# Mutating a minibinder against a Geosporobacter PAS domain-containing protein

The target is a PAS domain-containing protein from Geosporobacter, or possibly one domain of it.

Target sequence: MYMEAKGMEMVELLPIPVLIMDERGKFIYVNREAEEAYGYGRGEFLQLFLTDLSIDEEDAAVHQKILEFSLKNKRKRRLMRRHKKKDGSIIDVDIQWSIVELQKKTYALCCIREITEQQEVLRTYERSIDLMAKIVQELSHSTEV

Starting binder: MSKRERKLHQEFQDIAFDVFDEVIDEREKNESEDDEEDDEYILYNIFYEVGKRSYKRFMKKLSQ

Structure prediction before any mutation:
């Protein structure tokens, strides 16, 4: 209890949204930054599932598949997603997503960073450069073979 | 929040984001150390380590 209270204080004050989910995708812990980022109070958040942050039913199916695949493979993933806040507005987020299999249960751990307009512009340029590089490489290989 | 405070907060967030990845990587390499702890304590310790390292790294950056 003493250690738990102290550990929770540190996570609570961490400067980044933290979400912990069970195997069903139900939230079992969120910190203050997560409450502020999504607009849900802790009591509300702990009644939600990962799919409640989805922008529509199609996106909810994607969230469910991500969870199912991750539980099966248990690999770290870095994801870029859109999440819906309590007020219905959309945030673009960069996610460190990890599955941790512990003694009693398996958990999904998330640290979330909101994507800034500047970071989105840089990623768009990177994707364009990568595409151009692939096209140049394909043309070079085609000429050779 | 002022422009400077927002920038420092974002830098702290960026540090915590990276530190989380590092802590998870280390855990995957050293799995057996958790055998004697409840799941709740293990989860707390993961994020306690994230917080401690993030704060230390952030404070070091501020002193530069």
């Amino acid at each position: 209890m003493y250690m738990e209270a102290k550990g929770m204080e540190m996570v609570e004050l961490l400067p980044i949204p933290v979400l912990i989910m069970d195997e069903r995708g139900k939230f079992i812990y969120v910190n203050r930054e997560a409450e502020e980022a999504y607009g849900y109070g802790r009591g509300e958040f702990l009644q939600l599932f990962l799919t409640d942050l989805s922008i529509d039913e199609e996106d909810a199916a994607v969230h469910q598949k991500i969870l199912e695949f991750s539980l099966k493979n248990k690999r770290k993933r870095r994801l870029m997603r859109r999440h819906k806040k309590k007020d219905g507005s959309i945030i673009d987020v960069d996610i460190q997503w990890s599955i941790v299999e512990l003694q009693k249960k398996t958990y999904a751990l998330c640290c979330i960073r909101e994507i800034t307009e500047q970071q989105e512009v840089l990623r768009t340029y990177e994707r364009s450069i990568d595409l151009m590089a692939k096209i140049v490489q394909e043309l070079s290989h085609s000429t050779e073979v | 929040m002022s422009k400077r405070e927002r920038k420092l907060h974002q830098e702290f967030q960026d540090i915590a984001f990276d530190v989380f990845d590092e802590v998870i990587d280390e855990r995957e390499k050293n799995e057996s150390e958790d055998d004697e702890e409840d799941d709740e304590y293990i989860l707390y310790n993961i994020f306690y380590e994230v917080g401690k390292r993030s704060y230390k790294r952030f404070m070091k950056k501020l002193s530069q």

All structures and outcomes here are computed, and none rests on a binding experiment.

## Trial 1: A16T+I24F+S32D+D39S

In binder helix 1, Ala16 touches target Pro15 and Ile16, Ile24 touches target Lys76 and Ser98, and Ser32 has no regular partner. Binder loop residue Asp39 hydrogen-bonds to target Tyr107 and the backbone of Gln103 through Lys105.

The variant comes out ahead in the prediction and becomes the running best. The binder shifts, and its Phe24 adds target Gln96, Trp97 and Leu109. Thr16 keeps the same partners, Asp32 stays free, and Ser39 retains only target Leu102 and Gln103. Broader coverage of the target's strands may outweigh the lost loop bonds, though no mutation is isolated.

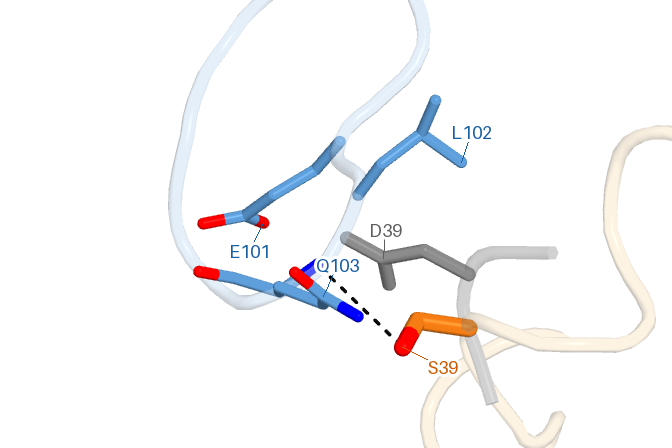
D39S beside target Glu101, Leu102 and Gln103, with the old side chain gray, the new one orange and target residues blue. Dashes in these pictures mark polar contacts in a single prediction; only those that persist from model to model count as bonds in the text.

## Trial 2: Y44F+Y55F

Both mutations remove hydroxyls from binder helix 2, where Tyr44 lies against target Gly7 and Tyr55 makes no lasting contact.

Predicted affinity decreases sharply. Phe44 touches target Lys6 and Gly7, while binder Phe17 and Phe24 lose some packing. The local contacts do not explain so large a drop.

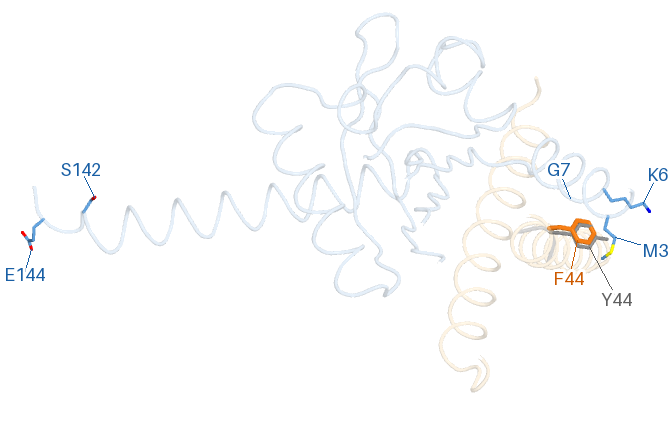
Y44F near target Met3, Lys6 and Gly7.

## Trial 3: R6H+F12I+L43I

In binder helix 1, Arg6 is unengaged and Phe12 rests on target Pro15. In helix 2, Leu43 meets target Ile20 and Leu102.

This set is predicted to be strongly deleterious. His6 stays free and Ile12 keeps target Pro15, but Ile43 trades its partners for target Leu109, which binder Phe24 loses. Branching nearer the backbone may fit poorly at position 43.

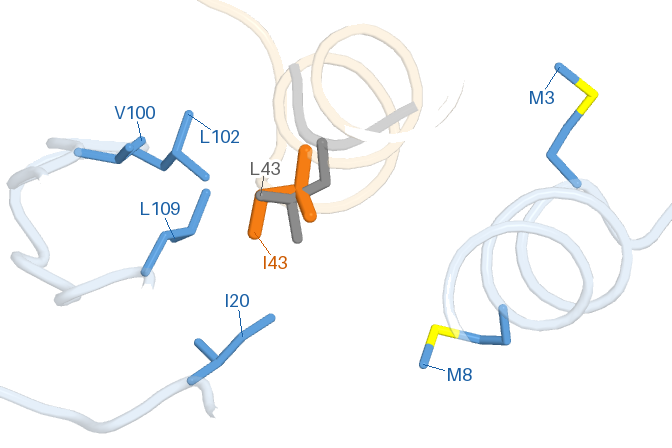
L43I among target Ile20, Leu102 and Leu109.

## Trial 4: M1H+H9M+F24W+L43E

The binder's terminal Met1 is free, and His9 in helix 1 grazes target Pro15. Binder Phe24 covers the target strands around Trp97, while binder Leu43 contacts target Ile20 and Leu102.

The design falls far behind in the prediction. His1 and Met9 change little. Trp24 hydrogen-bonds to target Ser98 but leaves Gln96 and Trp97, and Glu43 lies against target Val100. Charge in a nonpolar patch and an oversized ring are both plausible costs.

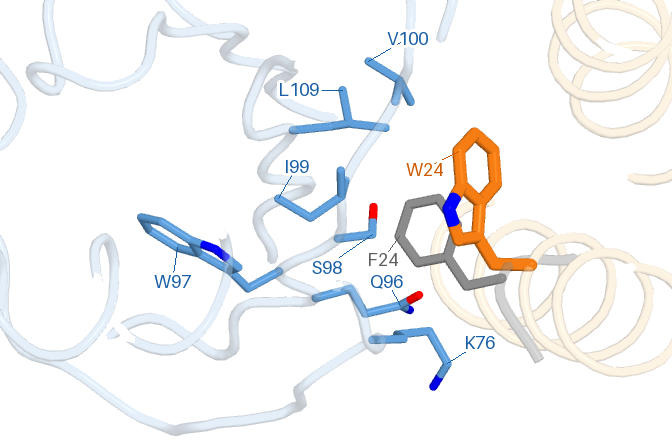
F24W with target Lys76, Ser98, Val100 and Leu109.

## Trial 5: F12Y+L43R+Y44F+E49N

Binder Phe12 touches target Pro15. Along helix 2, Leu43 meets target Ile20 and Leu102, Tyr44 meets target Gly7, and Glu49 has no stable partner.

Predicted affinity decreases greatly. In a shifted pose, Tyr12 keeps its partner, Phe44 moves to target Glu4 and Met8, and neither Arg43 nor Asn49 engages. Losing leucine's hydrophobic packing probably contributes.

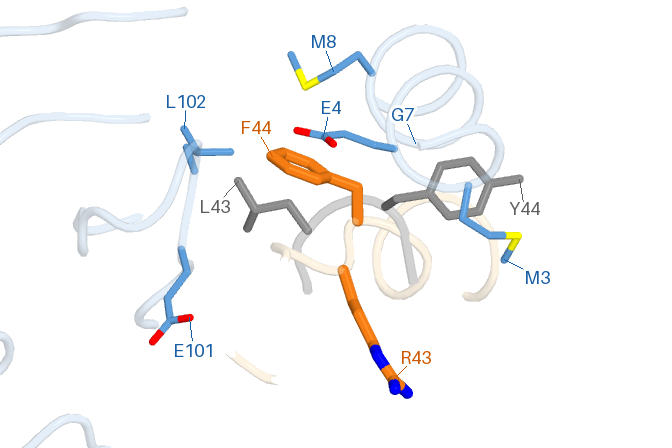
Y44F and L43R with target Glu4, Met8 and Leu102.

## Trial 6: F17L+F20L+E28R

These positions lie in binder helix 1. Phe17 spans target Ile16 and strand residues including Gln96, Cys111 and Arg113. Phe20 covers target Leu14, Ile16, Val18 and Cys111, and Glu28 touches target Arg75.

The mutations are predicted to be severely deleterious, and the binder cannot be placed reliably. Leucines may underfill the space the rings occupied, and Arg28 could repel target Arg75.

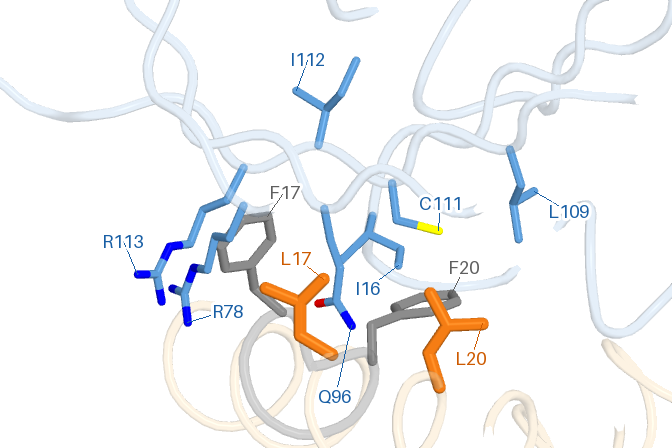
F17L and F20L with target Ile16, Gln96, Cys111 and Arg113.

## Trial 7: Q10K+D21S

In binder helix 1, Gln10 only brushes target Thr116. Asp21 forms a salt bridge with target Lys76 and leans on Gln96.

Predicted affinity increases, making this the running best. Lys10 donates a hydrogen bond to the backbone of target Glu114, and Ser21 hydrogen-bonds to target Lys76 and Gln96. Lysine's reach, serine's compact polar fit, or both may be responsible.

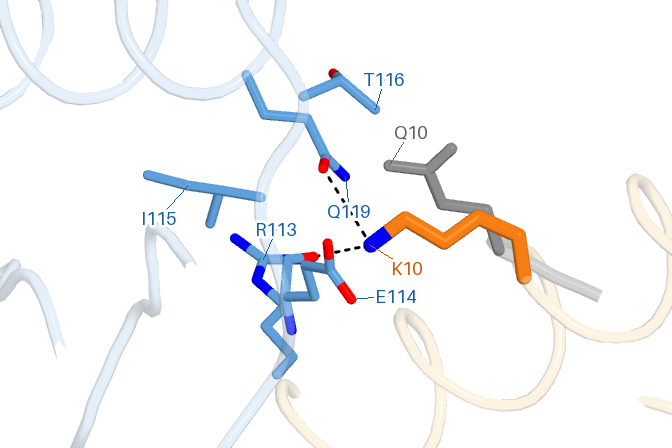
Q10K near target Glu114, Thr116 and Gln119.

## Trial 8: F20I+I46V

Binder Phe20 sits on target Leu14, Ile16, Val18 and Cys111, and Ile46 in helix 2 touches target Leu109.

The pair comes out behind in the prediction. Ile20 keeps only target Ile16 and Cys111, and Val46 loses regular contact. The smaller side chains seem unable to span this hydrophobic surface.

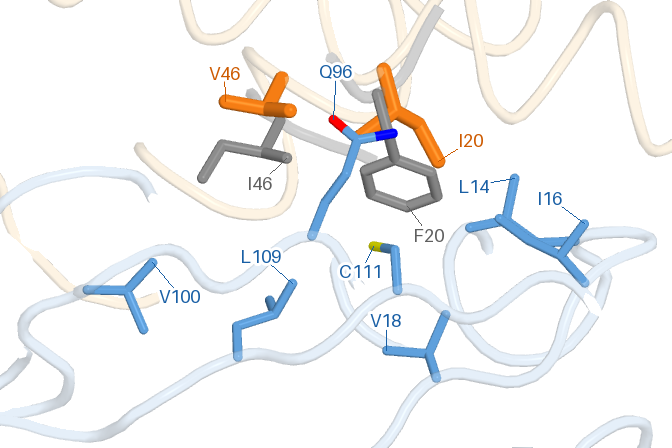
F20I and I46V with target Leu14, Val18, Leu109 and Cys111.

## Trial 9: T16N+F24G

In binder helix 1, Thr16 contacts target Pro15 and Ile16, while Phe24 contacts target Lys76, Gln96 through Ser98, and Leu109.

A large decrease in predicted affinity follows, with no trustworthy model of the complex. Glycine removes the ring and tends to destabilize helices, so it is the likelier culprit, although Asn16 may contribute.

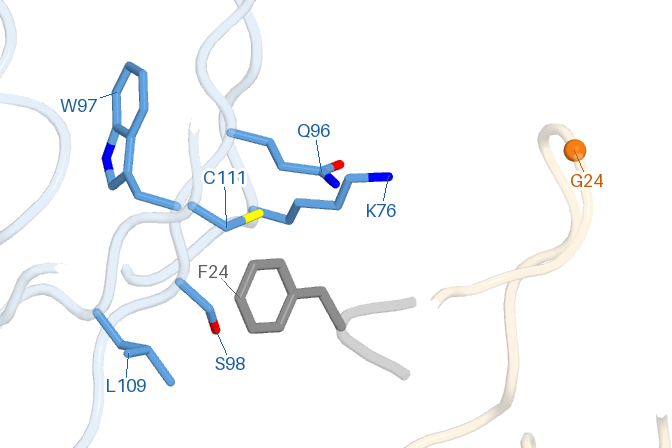
F24G overlaid on the earlier pose, with target Lys76, Trp97 and Leu109.

## Trial 10: E28Q+F47W

Binder Glu28 skims target Arg75 and Lys76. Phe47 in helix 2 nestles among target Met8, Met10, Val11, Val18 and Leu109.

The prediction puts this variant far behind. Gln28 rests on target Arg75. Trp47 reaches target Leu14 and Cys111, while binder Phe20 loses target Leu14 and Ile16. The larger ring may be crowding its neighbor, so its added contacts need not be a net gain.

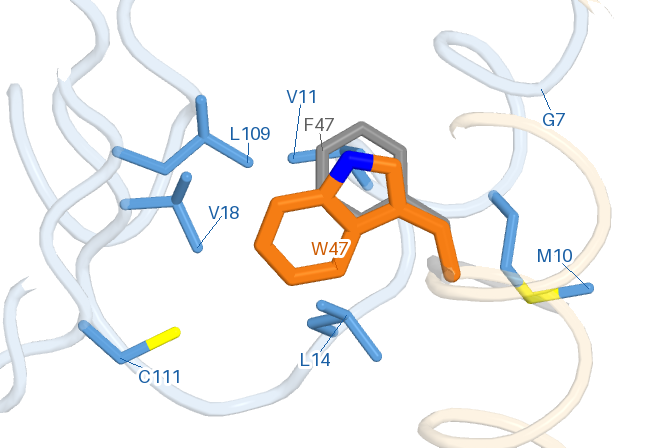
F47W among target Val11, Leu14, Val18 and Cys111.

## Trial 11: F47M+V50D

In binder helix 2, Phe47 occupies the patch around target Val11 and Val18, and Val50 touches target Leu14.

Together the mutations are predicted to be highly deleterious. No dependable binding mode emerges. Aspartate beside a leucine would be costly to strip of water, and flexible methionine may be a poor substitute for a flat ring.

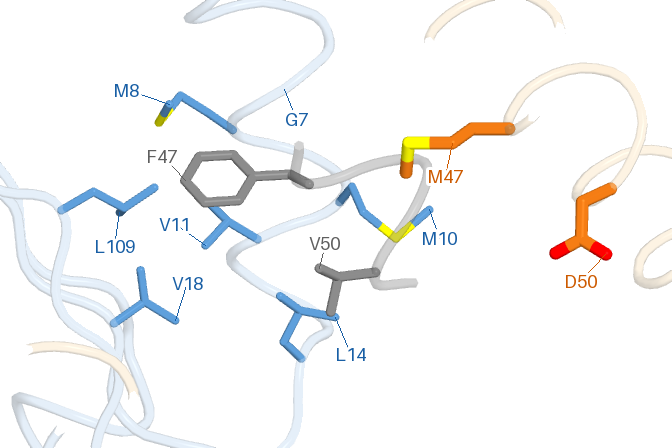
F47M and V50D overlaid on the earlier pose, with target Val11, Leu14 and Val18.

## Trial 12: T16H+F17Q+L43I+F47L

Binder Thr16 and Phe17 share target Ile16, with Phe17 extending across the strands. Binder Leu43 meets target Ile20 and Leu102, and binder Phe47 covers the patch around target Val11.

Predicted affinity decreases steeply, and the binder's placement becomes uncertain. Weakened hydrophobic packing on both helices is a reasonable inference, but the individual effects cannot be separated.

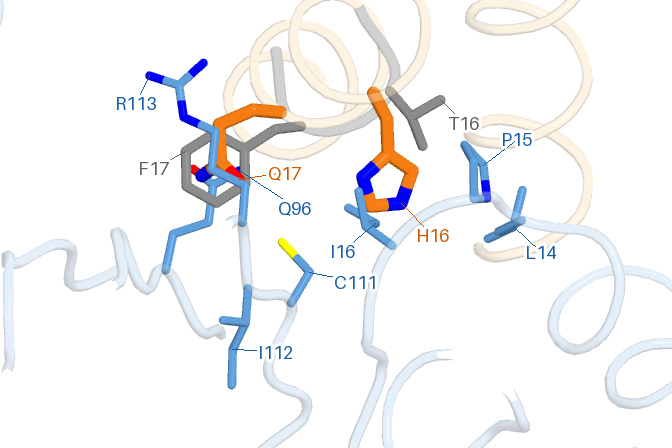
F17Q and T16H overlaid on the earlier pose, with target Pro15, Ile16 and Gln96.

## Trial 13: E31L+D34G+E40D

Binder Glu31, late in helix 1, lightly touches target Lys74. Asp34 and Glu40 in the binder's loop have no consistent partners.

This set is predicted to be beneficial and becomes the running best. Leu31 and Gly34 make no lasting contact, and Asp40 just grazes target Glu4 and Gln103. Elsewhere, binder Arg27 gains a hydrogen bond to target Ser98, and target Arg75 gains packing from binder Glu28 and a salt bridge with binder Asp32. The benefit may be indirect, with the altered loop letting the helix end settle.

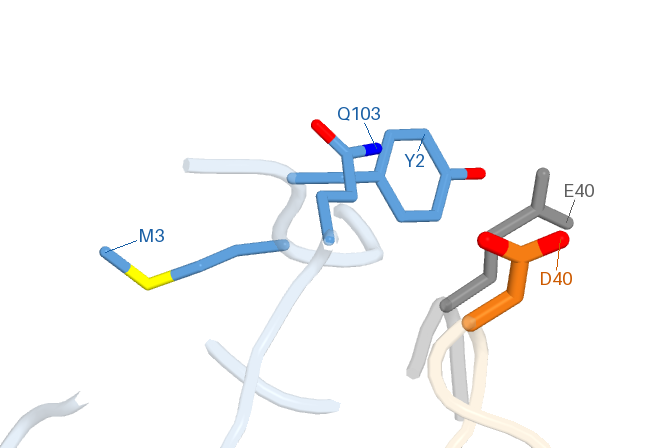
E40D near target Tyr2, Met3 and Gln103.

## Trial 14: F20Y+R27F

In binder helix 1, Phe20 contacts target Leu14, Ile16, Val18 and Cys111. Arg27 hydrogen-bonds to target Ser98 and the Ile99 backbone.

The result is far behind in the prediction. Tyr20 moves toward target Gln96 and Leu109 and bonds to Ser98, while Phe27 finds no partner. The new bond apparently cannot repay the abandoned packing and the loss of arginine's bonds.

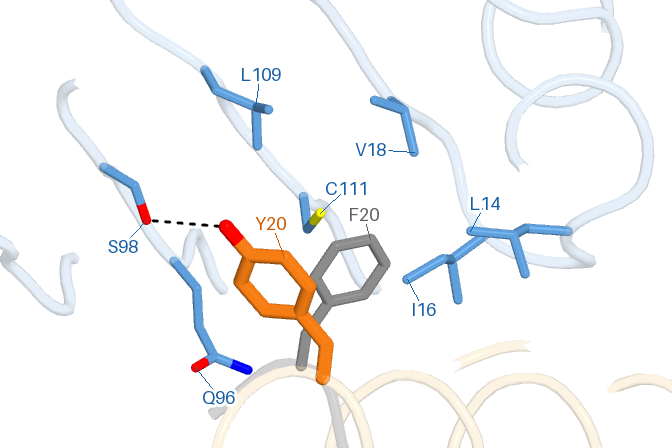
F20Y with target Leu14, Gln96, Ser98 and Cys111.

## Trial 15: F24H+R27W+E28D

Along binder helix 1, Phe24 covers the strands around target Trp97, Arg27 bonds to target Ser98 and Ile99, and Glu28 pairs with target Arg75.

These mutations are predicted to be strongly deleterious. His24 hydrogen-bonds to target Ser98 but otherwise keeps only Lys76. Trp27 and Asp28 make glancing contacts, without the former hydrogen bonds or salt bridge. The packing and polar losses probably add up.

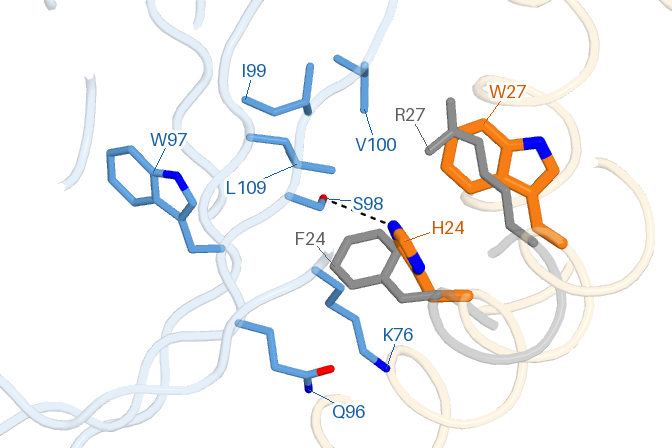
F24H and R27W with target Lys76, Ser98, Ile99 and Val100.

## Trial 16: D18P+E28A+D40N+Y48F

Binder Glu28 forms a salt bridge with target Arg75. The others make marginal contacts: Asp18 in helix 1 with target Arg113, loop Asp40 with target Glu4 and Gln103, and Tyr48 in helix 2 with target Met10.

Predicted affinity decreases sharply, leaving no reliable pose to inspect. Proline may disrupt helix 1 right beside binder Phe17, and alanine cannot keep the salt bridge.

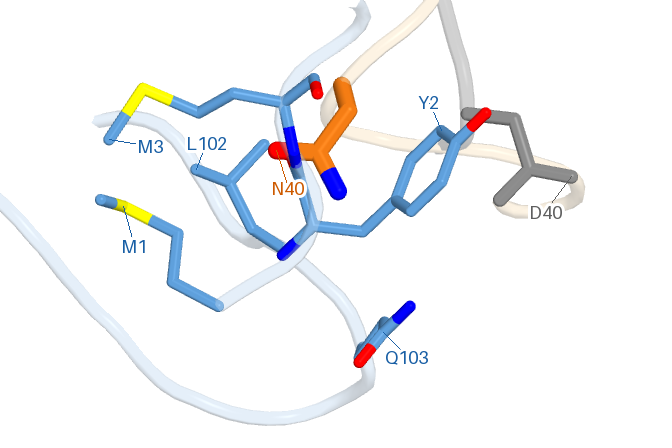
D40N overlaid on the earlier pose, with target Met3, Leu102 and Gln103.

## Trial 17: F17W+Y44E

Binder Phe17 touches target Ile16, Asp94 through Gln96, and Cys111 through Arg113. Binder Tyr44 lies against target Lys6 and Gly7.

The pair is predicted to be roughly neutral, so the running best stands. Trp17 keeps the strand contacts and exchanges target Ile16 for Arg78. Glu44 hydrogen-bonds to the backbone of target Gly7 and Met8. Both mutations may be tolerated, or their effects may cancel.

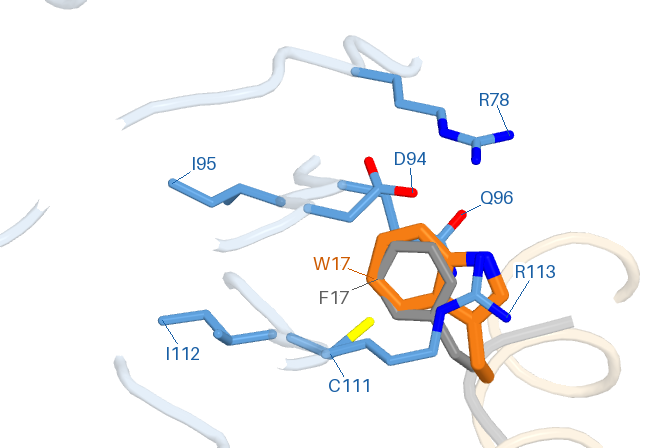
F17W with target Arg78, Asp94, Gln96 and Arg113.

## Trial 18: H9F+F17W+S21D+R27M

In binder helix 1, His9 touches target Pro15 and Phe17 spans the strands. Ser21 hydrogen-bonds to target Lys76, and Arg27 to target Ser98 and Ile99.

This variant comes out behind in the prediction. Phe9 keeps its partner, Trp17 sits as in trial 17, and Asp21 forms a salt bridge with target Lys76. Met27 makes only faint contact, and binder Lys10 and Asp14 lose hydrogen bonds. Those polar losses may account for the decline.

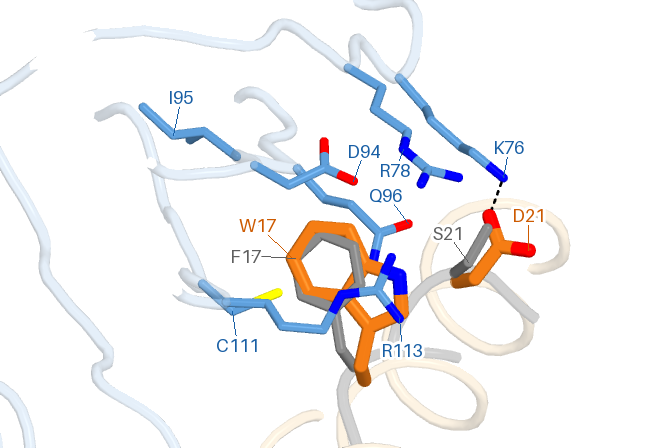
F17W and S21D with target Lys76, Arg78 and Gln96.

## Trial 19: D14Y+S21N+R27S

Binder Asp14, in helix 1, pairs with target Arg113 and hydrogen-bonds to Gln119. Binder Ser21 bonds to target Lys76, and binder Arg27 to target Ser98 and Ile99.

Predicted affinity decreases greatly, and the modelled complex is too uncertain to interpret. Tyrosine lacks aspartate's charge and serine lacks arginine's reach, so several polar links may fail together.

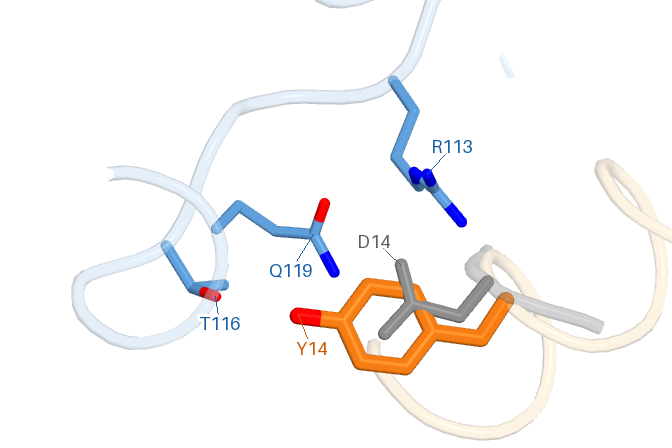
D14Y near target Arg113, Thr116 and Gln119.

## What this target wants from a binder

The overall best is the design from trial 13, which comes out far ahead of the start in the prediction and has a confidently modelled interface. It carries Q10K+A16T+D21S+I24F+E31L+S32D+D34G+D39S+E40D.

Final binder: MSKRERKLHKEFQDITFDVFSEVFDEREKNLDEGDEEDSDYILYNIFYEVGKRSYKRFMKKLSQ

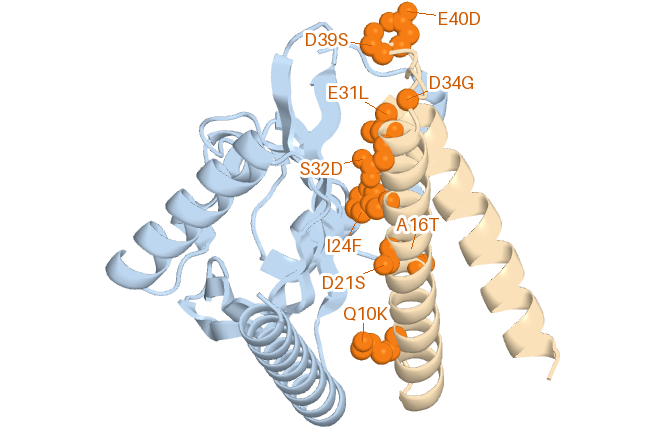
The final complex, with the target pale blue, the binder pale orange and side chains that differ from the start as orange spheres.

The predictions favor an aromatic core, although mutations always came in groups, so preferences at single positions are inferred. Binder Phe17 and Phe24 cover the target's strands, while binder Phe20 and Phe47 fill the hydrophobic surface around target Val11, Leu14 and Val18. Phenylalanine is favored at 20, 24 and 47, and tryptophan appears tolerable at 17. Binder Leu43, Ile46 and Val50 extend this core with aliphatic packing.

Around it, the predictions favor polar side chains of matching length and charge. Binder Asp14 pairs with target Arg113, Ser21 and Asp25 with target Lys76, and Glu28 and Asp32 with target Arg75. The binder's long Lys10 and Arg27 reach the target backbone. The starting loop's hydrogen bonds seem more expendable.

The predictions disfavor designs that shrink or enlarge the rings at binder positions 20, 24 and 47, drop the ring at 17, put charge at 43 or 50, replace Arg27, or introduce proline or glycine into the middle of helix 1.